Changes to an antibody Fv against a bacterial low-complexity protein

The target is a low-complexity protein from bacteria.

Target sequence: MSQNCPGCNLQGVDLGEASLMRANLAGANLSNAKLTRANLKWANLKGANLTGADLSGANLAGADLAGANLERANLTGANLEQTNLRGATIDGAIGLDLEKAIR

Starting Fv, with each chain numbered sequentially: VH: DVQLQQSGAELVRPGASVKLSCKASGYTFTDYAMHWVKQTPVHGLEWIGAIYPSLDLAAYSQKFKGKATKTADKSSSTAYMELRSLTSEDSAVYYCTINNYKDPTLIYWGQGTLVTVSS VL: DIVMTQSPKSMSMSVGERVTLSCKASENIGNALSWYQQKPEQSPKLLIYGASNRYTGVPDRFTGSGSATDFTLTLSSVQAEDLADYYCGQNYKQPITFGAGTKLELK

Predicted structure:
């Protein structure tokens, strides 16, 4: 997989519907990014800043969001099956359904 | 030194397509996002979209979806933009410009490519 | 889309005068504002990023200020080589948008 952007500043980017399966985005700044319906299955988002991001409808199944900042993120309709959320900050997140996530 | 060398001026007919290029040197191609910006006297500077070589992805302004297609060739460090179904509204100077993945600021700009669409 | 509004559209100045250019954003963009100088038949050149940081090689007479929605570019003492168009652009979120520009002319 060639999608390798750890620590990248992607603030405010429009990656709606993007294919990011297994992408390495550890520590990336994705604050206020549009990730609507993006495929982030198995992506590495450890420690990523997703503050205010729009993840509505995104597929985060199996993604690693350990230590990520999801403050005020929109997760309405997102698939969180087996998503690792240990240590993530979720204050003010919208539509967060933790039932199938790993906490 | 960072350089963005753009392809030469184009004189094209309405309805045709044109493919513009931007060859990058002086930096690691995959450490930067490459953007395209249109400039006309009437509308000023308009962002068309970006390509992210490290992600193999592109983003487009809604205004330019269907008009512009962006690709990149990592082996030659060259970004391309194809403009299709040209009209006189597409006559402009087109710039490539880049940001480092550490900062979203558009720092370096190519010299521009003039596209003239005439009947 | 974030609308960037620049004023004035143009101004004529004498060498040595102080100039202030305005750029207003239609929503809060924090400090994600850049200023560009464009001389005739040249590409834009970065002057200021992050609202207030001068880019390498930019003379001290250029000062950026402001935050949130209201931004200014101040030239403390205009020089002949400052004759150009000046644009603000936001990089807070895509689509990236620019102001319509301010033309600076010398009397």
């Amino acid at each position: 997989m060639s999608q390798n952007c750890p620590g990248c500043n992607l603030q405010g980017v429009d990656l709606g519907e993007a294919s990011l399966m297994r992408a390495n985005l550890a520590g990336a700044n994705l604050s206020n990014a549009k990730l609507t319906r993006a495929n982030l299955k198995w992506a590495n988002l450890k420690g990523a800043n997703l503050t205010g991001a729009d993840l509505s409808g995104a597929n985060l199944a199996g993604a690693d969001l350990a230590g990520a900042n999801l403050e005020r993120a929109n997760l309405t309709g997102a698939n969180l099956e087996q998503t690792n959320l240990r240590g993530a900050t979720i204050d003010g997140a919208i539509g967060l359904d933790l039932e199938k996530a790993i906490r | 030194d960072v350089q963005l060398q753009q392809s030469g001026a184009e004189l094209v007919r309405p309805g045709a397509s044109v493919k513009l290029s931007c060859k990058a040197s002086g930096y690691t191609f995959t450490d930067y996002a490459m953007h395209w910006v249109k400039q006309t006297p009437v509308h000023g500077l308009e962002w068309i979209g970006a390509i992210y070589p490290s992600l193999d992805l592109a983003a487009y302004s809604q205004k330019f979806k269907g008009k512009a297609t962006k690709t990149a060739d990592k082996s030659s460090s060259t970004a391309y933009m194809e403009l299709r179904s040209l009209t006189s509204e597409d006559s402009a100077v087109y710039y490539c410009t880049i940001n480092n993945y550490k900062d979203p600021t558009l720092i370096y700009w190519g010299q521009g490519t003039l596209v003239t669409v005439s009947s | 889309d974030i609308v960037m509004t620049q004023s004035p559209k143009s101004m004529s100045m004498s060498v040595g005068e102080r100039v202030t250019l305005s750029c207003k954003a239609s929503e809060n963009i924090g400090n994600a504002l850049s200023w560009y100088q464009q001389k005739p038949e040249q590409s834009p050149k970065l002057l200021i990023y992050g609202a207030s940081n001068r880019y390498t090689g930019v003379p001290d007479r250029f000062t950026g200020s402001g935050s949130a929605t209201d931004f200014t570019l101040t030239l403390s003492s205009v020089q002949a080589e400052d004759l150009a168009d000046y644009y603000c652009g936001q990089n807070y979120k895509q689509p990236i948008t620019f102001g319509a520009g301010t033309k600076l002319e010398l009397k």

All structures and effects on binding described here come from computation, and none has been measured.

The first mutant combines heavy-chain S54A, L57V and K102R, and these changes seem to help predicted binding. In CDR-H2, A54 keeps the backbone hydrogen bond to target N4, which needs no serine hydroxyl, but gives up packing against target C5. The shorter V57 still meets target L15, A18 and L20, while in CDR-H3, R102 only grazes target N9, as lysine did. Heavy-chain L55 now also reaches target L20 and L25, so the smaller neighbours may let it settle against these leucines, although no change can be credited separately. This mutant becomes the parent.

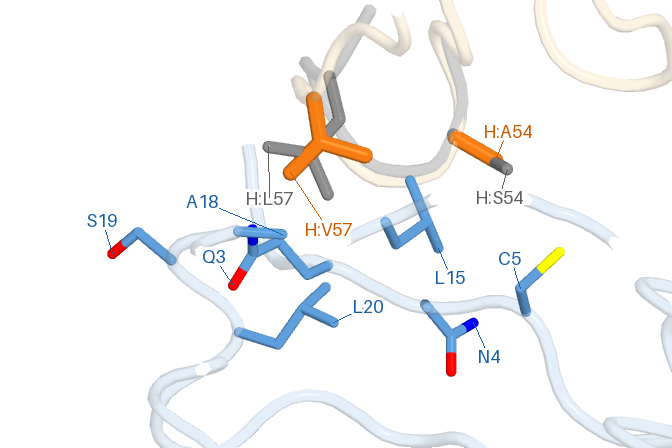
Heavy-chain L57V and S54A near target N4, C5, L15, A18 and L20, with old side chains in gray, new ones in orange and target residues in blue. In every panel, a dashed line is a polar contact in that particular model; only those that persist from model to model count as bonds in the text.

Next is heavy-chain Y101E, for which predicted affinity worsens. The CDR-H3 tyrosine rests against target C5, C8 and L10 and shares a backbone hydrogen bond with target N9, whereas glutamate merely brushes N9. Heavy-chain V57 also loses target A18 and L20, and light-chain Y92 loses its backbone bond to target Q11. A charged carboxylate is probably a poor partner for this nonpolar patch. The parent is kept.

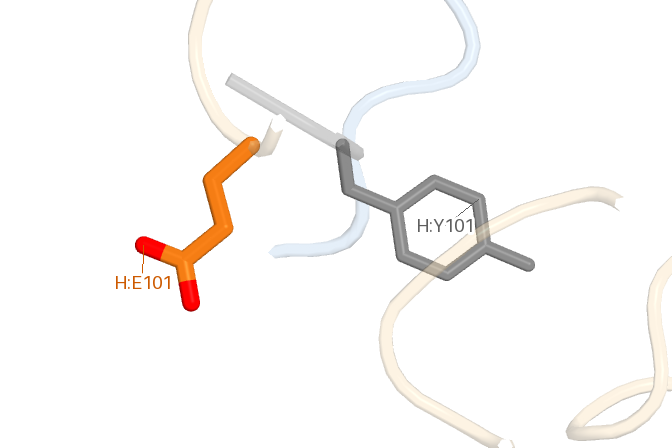
Heavy-chain Y101E, with the parent laid onto the new pose and no target residue near enough to be drawn.

The heavy-chain Y52E/V57N mutant shows greatly reduced predicted binding. In the parent, Y52 lies against target L10 and L15, and V57 against target L15, A18 and L20. The mutant cannot be placed reliably on the target, so its contacts are unknown. Both changes put polar groups where CDR-H2 meets a leucine-rich surface, plausibly sacrificing hydrophobic burial. Neither is retained.

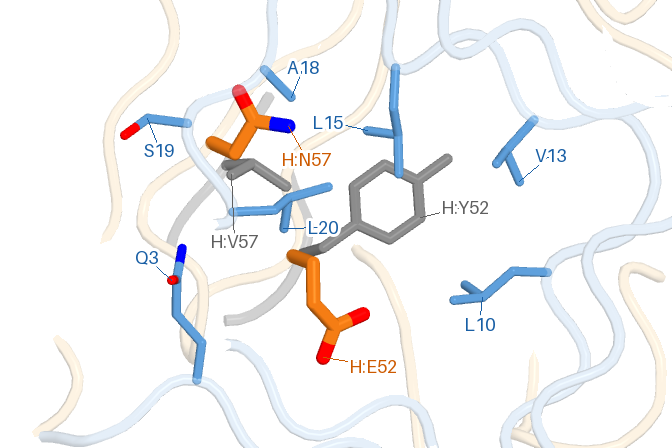
Heavy-chain V57N and Y52E laid onto the parent's pose, near target L10, V13, L15, A18 and L20.

Heavy-chain Y52W and Y101F, together with light-chain Y92H, leave the modelled hold on the target far looser than the parent's. No dependable pose emerges. Tryptophan enlarges the ring beside target L10 and L15, phenylalanine removes a hydroxyl from the residue covering target C5 and C8, and histidine shortens the CDR-L3 side chain that hydrogen-bonds to target N32. Keeping rings at all three positions is evidently not enough, and the parent stands.

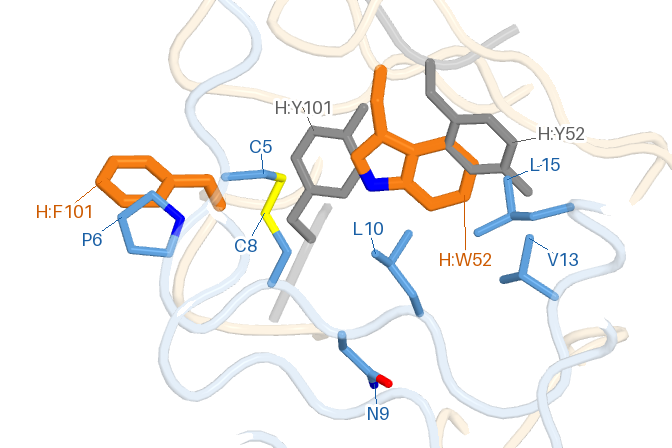
Heavy-chain Y101F and Y52W near target C5, C8, N9, L10 and L15.

With heavy-chain A54Y, L55N and D56F, predicted binding weakens sharply, and the model finds no convincing arrangement of the complex. In the parent, A54 bonds to the backbone of target N4, L55 packs against target Q3, C5, L20 and L25, and D56 just skims target M1. Asparagine would suit the largely nonpolar site of L55 poorly, and two new rings could crowd the loop. All three changes are dropped.

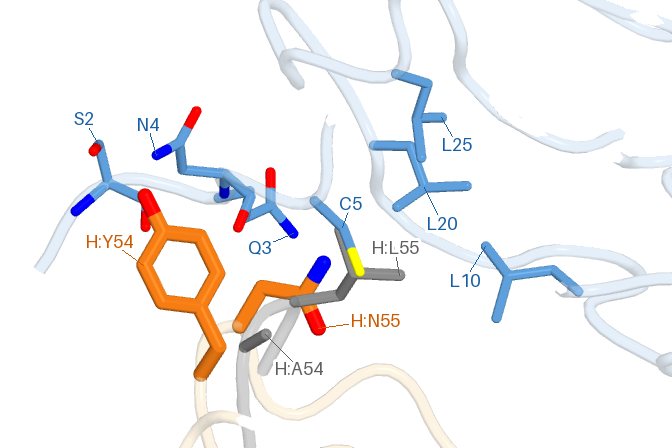
Heavy-chain L55N and A54Y laid onto the parent's pose, near target Q3, N4, C5, L20 and L25.

The heavy-chain Y101L and I107D changes seem to help, by the prediction. L101 preserves the packing on target C8 and the backbone bond to target N9, though it no longer reaches target C5 or L10. Position 107 of CDR-H3 makes no lasting contact with either side chain. Heavy-chain Y52 also loses target L15, and V57 loses target A18 and L20, so the contacts do not explain the gain. They do suggest that position 101 can manage without a ring. Both changes pass into the new parent.

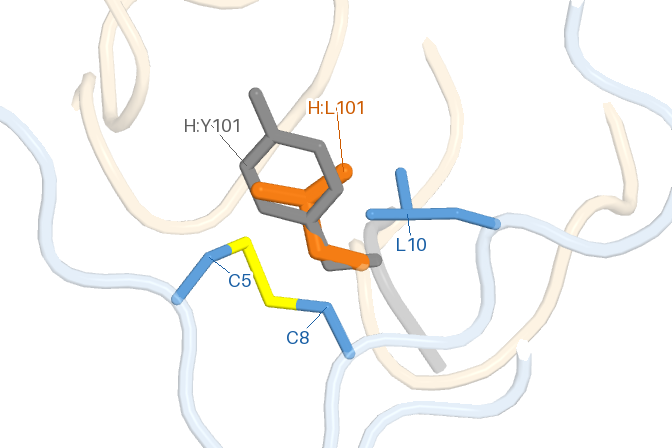
Heavy-chain Y101L near target C5, C8 and L10.

For heavy-chain Y52N, A54P and L55I, computed affinity is much worse, with no trustworthy pose. Asparagine removes the ring that meets target L10. Proline lacks an amide hydrogen and constrains the backbone where A54 pairs with target N4. Isoleucine moves the branch point of the side chain that fits among target Q3, C5, L20 and L25. Any of these could unsettle CDR-H2, and the parent is unchanged.

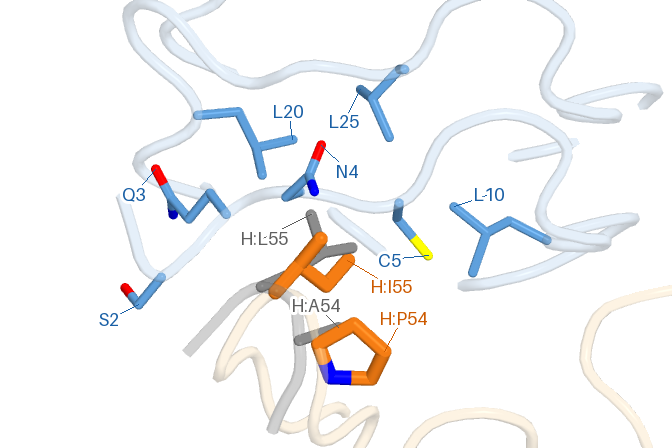
Heavy-chain L55I and A54P near target Q3, N4, C5, L20 and L25.

The heavy-chain V57T/L101F/R102N mutant shows a large reduction in modelled binding. Threonine resembles valine in shape but is more polar, and the packing on target L15 fades to a light touch. F101 loses both the contact with target C8 and the backbone bond to target N9. N102 bonds to N9 through its backbone, replacing the bond from R102 to the backbone of target P6, and light-chain Y92 lets go of target N32. A new contact between heavy-chain A54 and target C5 apparently cannot offset these losses, and the mutant is set aside.

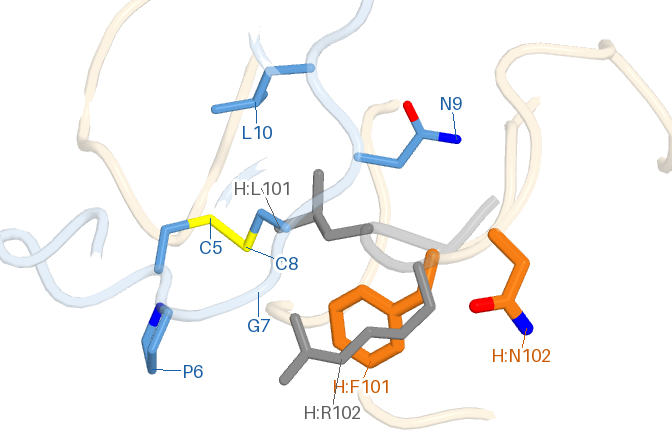
Heavy-chain L101F and R102N near target P6, C8 and N9.

Heavy-chain P104I leaves the predicted grip on the target tighter than the parent's. Proline at this CDR-H3 position rests on target N9, whereas isoleucine packs against target Q11. Light-chain Y92 loses its backbone bond to Q11 in the exchange. Isoleucine may offer a better surface for the aliphatic part of the glutamine, and removing proline may also free the loop to adjust. This single change is carried forward.

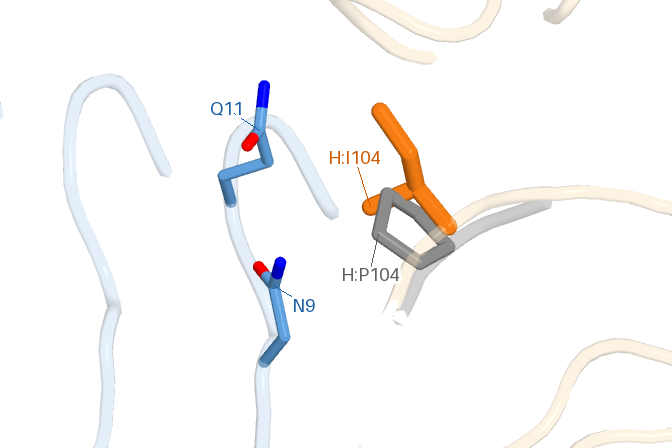
Heavy-chain P104I near target N9 and Q11.

With heavy-chain A33H, V57I and I104P, binding is predicted to weaken greatly. H33 in CDR-H1 reaches target L10, where alanine had no steady contact. I57 keeps target L15 but loses L20, which heavy-chain L55 also loses. Proline gives up the packing on target Q11, although the light-chain Y92 backbone bond to it returns and heavy-chain L101 gains target C5. Undoing P104I probably contributes, and the added bulk may displace CDR-H2 from L20. The parent is retained.

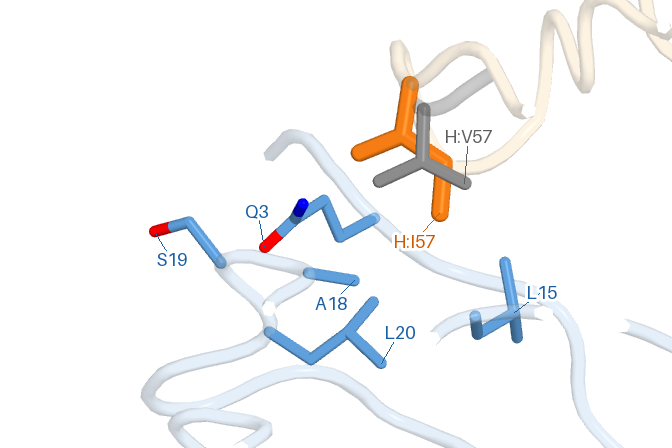
Heavy-chain V57I near target L15, A18 and L20.

The heavy-chain L101G change seems to hurt predicted binding badly. Glycine still makes a backbone hydrogen bond to target N9 but has no side chain to cover target C8. Nearby contacts shift: heavy-chain L55 trades target L20 for L10, heavy-chain R102 bonds to N9 through its backbone, and light-chain Y92 packs against target N32. Backbone bonding alone thus appears insufficient, whether because nonpolar packing is lost or because glycine loosens the loop. Leucine stays.

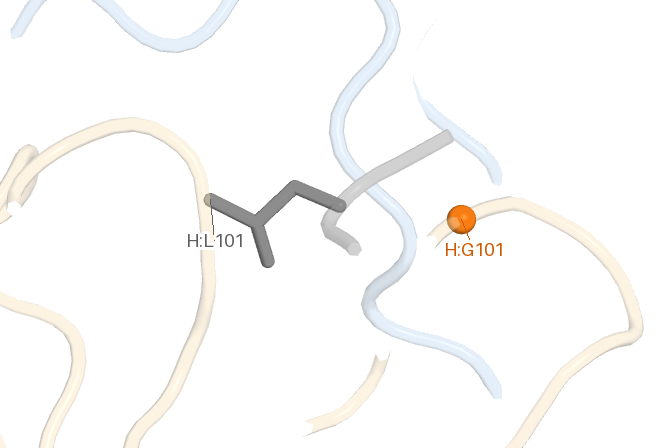
Heavy-chain L101G, with the parent laid onto the new pose and no target residue within drawing range.

Heavy-chain R102Y is then paired with I104P, and expected affinity worsens substantially. Y102 packs against target G7 and C8, where arginine only skimmed target N9. Proline again forfeits the packing on target Q11 while the light-chain Y92 backbone bond reappears. The new aromatic contact does not make up the difference, though the tyrosine's own effect cannot be separated from the reversion. Neither change is kept.

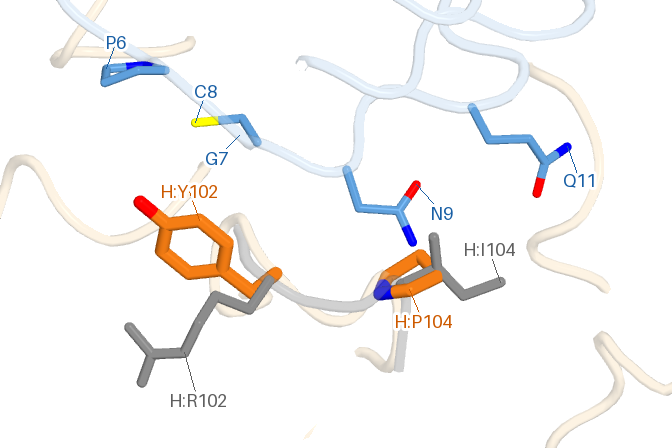
Heavy-chain R102Y and I104P near target G7, C8, N9 and Q11.

The heavy-chain A54L mutant shows reduced binding in the model. Alanine pairs its backbone with both target Q3 and N4. Leucine keeps only the Q3 bond and instead lays its side chain against target N4 and C5. Heavy-chain L55 shifts from target L25 to L10, and heavy-chain A59 picks up target D14. The larger residue probably disturbs the close backbone pairing, at a cost that the added packing does not repay. The parent keeps alanine.

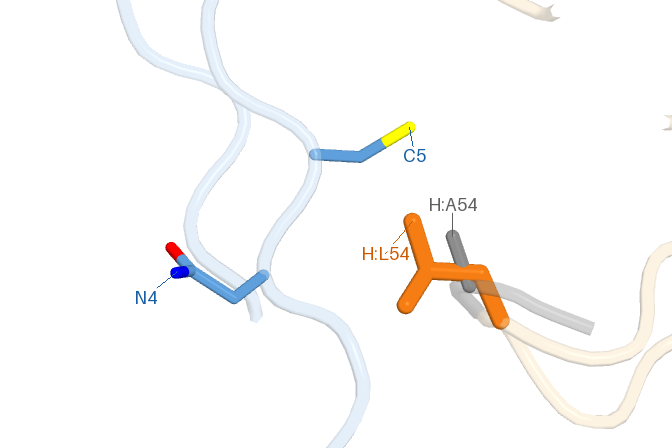
Heavy-chain A54L near target N4 and C5.

Heavy-chain A54S and A58L with light-chain Q94E leave the computed hold much looser than the parent's. S54 bonds to target N4 but not Q3, L58 loses alanine's faint contact with target L15, and heavy-chain L55 again swaps target L25 for L10. In CDR-L3, E94 preserves the backbone bond with target G12, the packing on target V13 and the bond to the backbone of target D14. It does, however, bring a negative charge close to that aspartate, and repulsion may add to the CDR-H2 losses. The mutant is not carried forward.

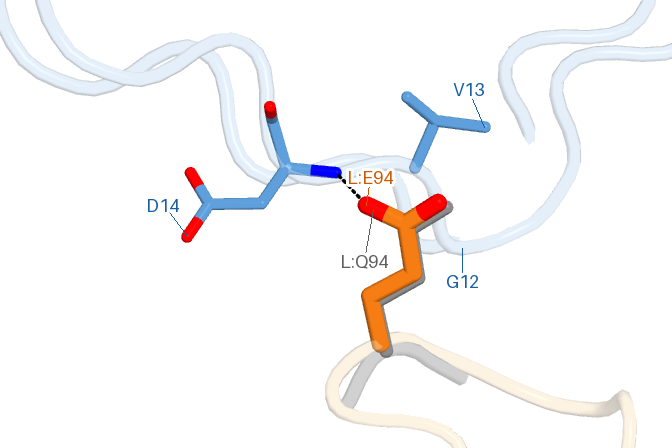
Light-chain Q94E near target G12, V13 and D14.

With heavy-chain Y52N and D103L, modelled binding falls steeply, and no reliable pose is obtained. D103 in CDR-H3 has only a marginal contact with target N9, whereas Y52 packs against target L10. Replacing the ring with a small amide is the more obvious suspect, but the aspartate could matter for loop shape. The parent remains in place.

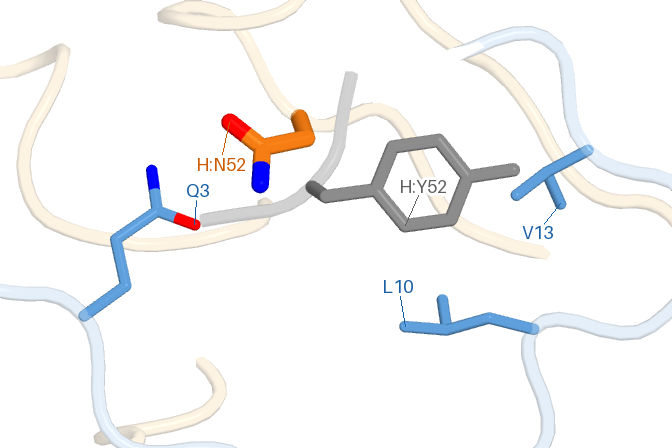
Heavy-chain Y52N near target Q3, L10 and V13.

The heavy-chain Y52F, D103S and I104R changes seem to hurt predicted binding considerably. F52 keeps target L10 and adds V13, so the ring still finds its nonpolar partners. S103 has no steady contact, R104 lies against target N9 instead of Q11, and light-chain Y92 loses its hydrogen bond to target N32. The losses around CDR-H3 and CDR-L3 offer a plausible explanation, though a role for the tyrosine hydroxyl is not excluded. These changes are discarded.

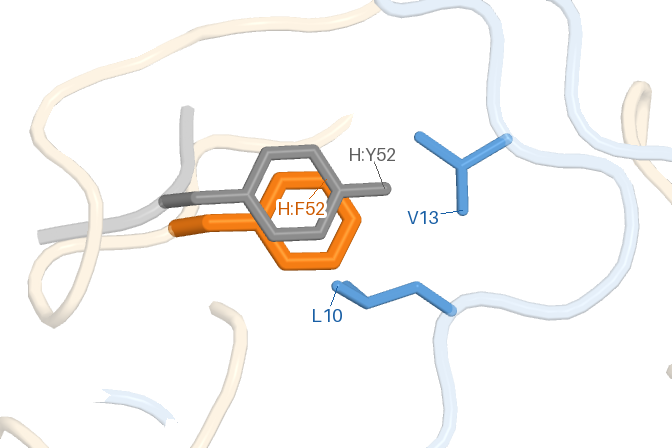
Heavy-chain Y52F near target L10 and V13.

The best design overall carries heavy-chain S54A, L57V, Y101L, K102R, P104I and I107D, with the light chain unchanged. It is predicted to bind far better than the starting Fv, through a confidently modelled interface.

Final sequence: VH: DVQLQQSGAELVRPGASVKLSCKASGYTFTDYAMHWVKQTPVHGLEWIGAIYPALDVAAYSQKFKGKATKTADKSSSTAYMELRSLTSEDSAVYYCTINNLRDITLDYWGQGTLVTVSS VL: DIVMTQSPKSMSMSVGERVTLSCKASENIGNALSWYQQKPEQSPKLLIYGASNRYTGVPDRFTGSGSATDFTLTLSSVQAEDLADYYCGQNYKQPITFGAGTKLELK

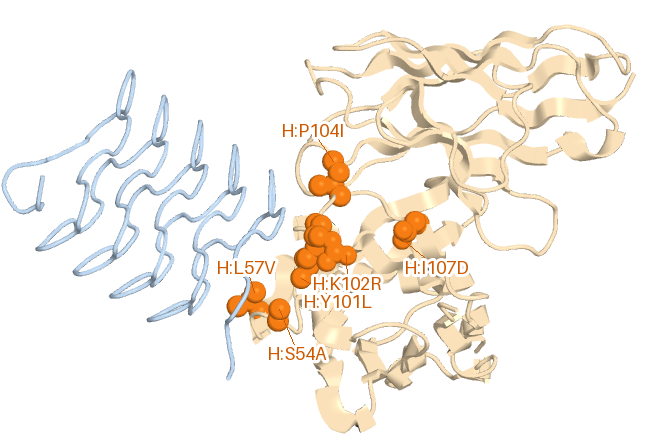
The whole final complex, with the target in pale blue, the binder in pale orange and side chains that differ from the start as orange spheres.

For this target, the predictions favor backbone pairing with its N-terminal loops, supported by nonpolar side chains of moderate size. In the heavy chain, they favor a small alanine at 54 against the backbone of target Q3 and N4, leucine at 55 against target C5, L20 and L25, and valine at 57 against target L15 and L20. Leucine at 101 covers target C8 while bonding to N9, and isoleucine at 104 packs against target Q11. Heavy-chain Y52 on target L10, light-chain Y92 at target N32 and light-chain Q94 along target G12 to D14 complete the interface. Every mutant altering one of these three fares much worse, although none alters it alone.

The clearest things to avoid, judging from single changes, are glutamate or glycine at heavy-chain 101, leucine at 54 and proline at 104. Combined changes also argue, less firmly, against polar replacements at heavy-chain 52, 55 and 57 and a negative charge at light-chain 94. Added contacts do not reliably improve predicted binding, particularly when they come at the expense of backbone pairing or of the packing on the target's leucines.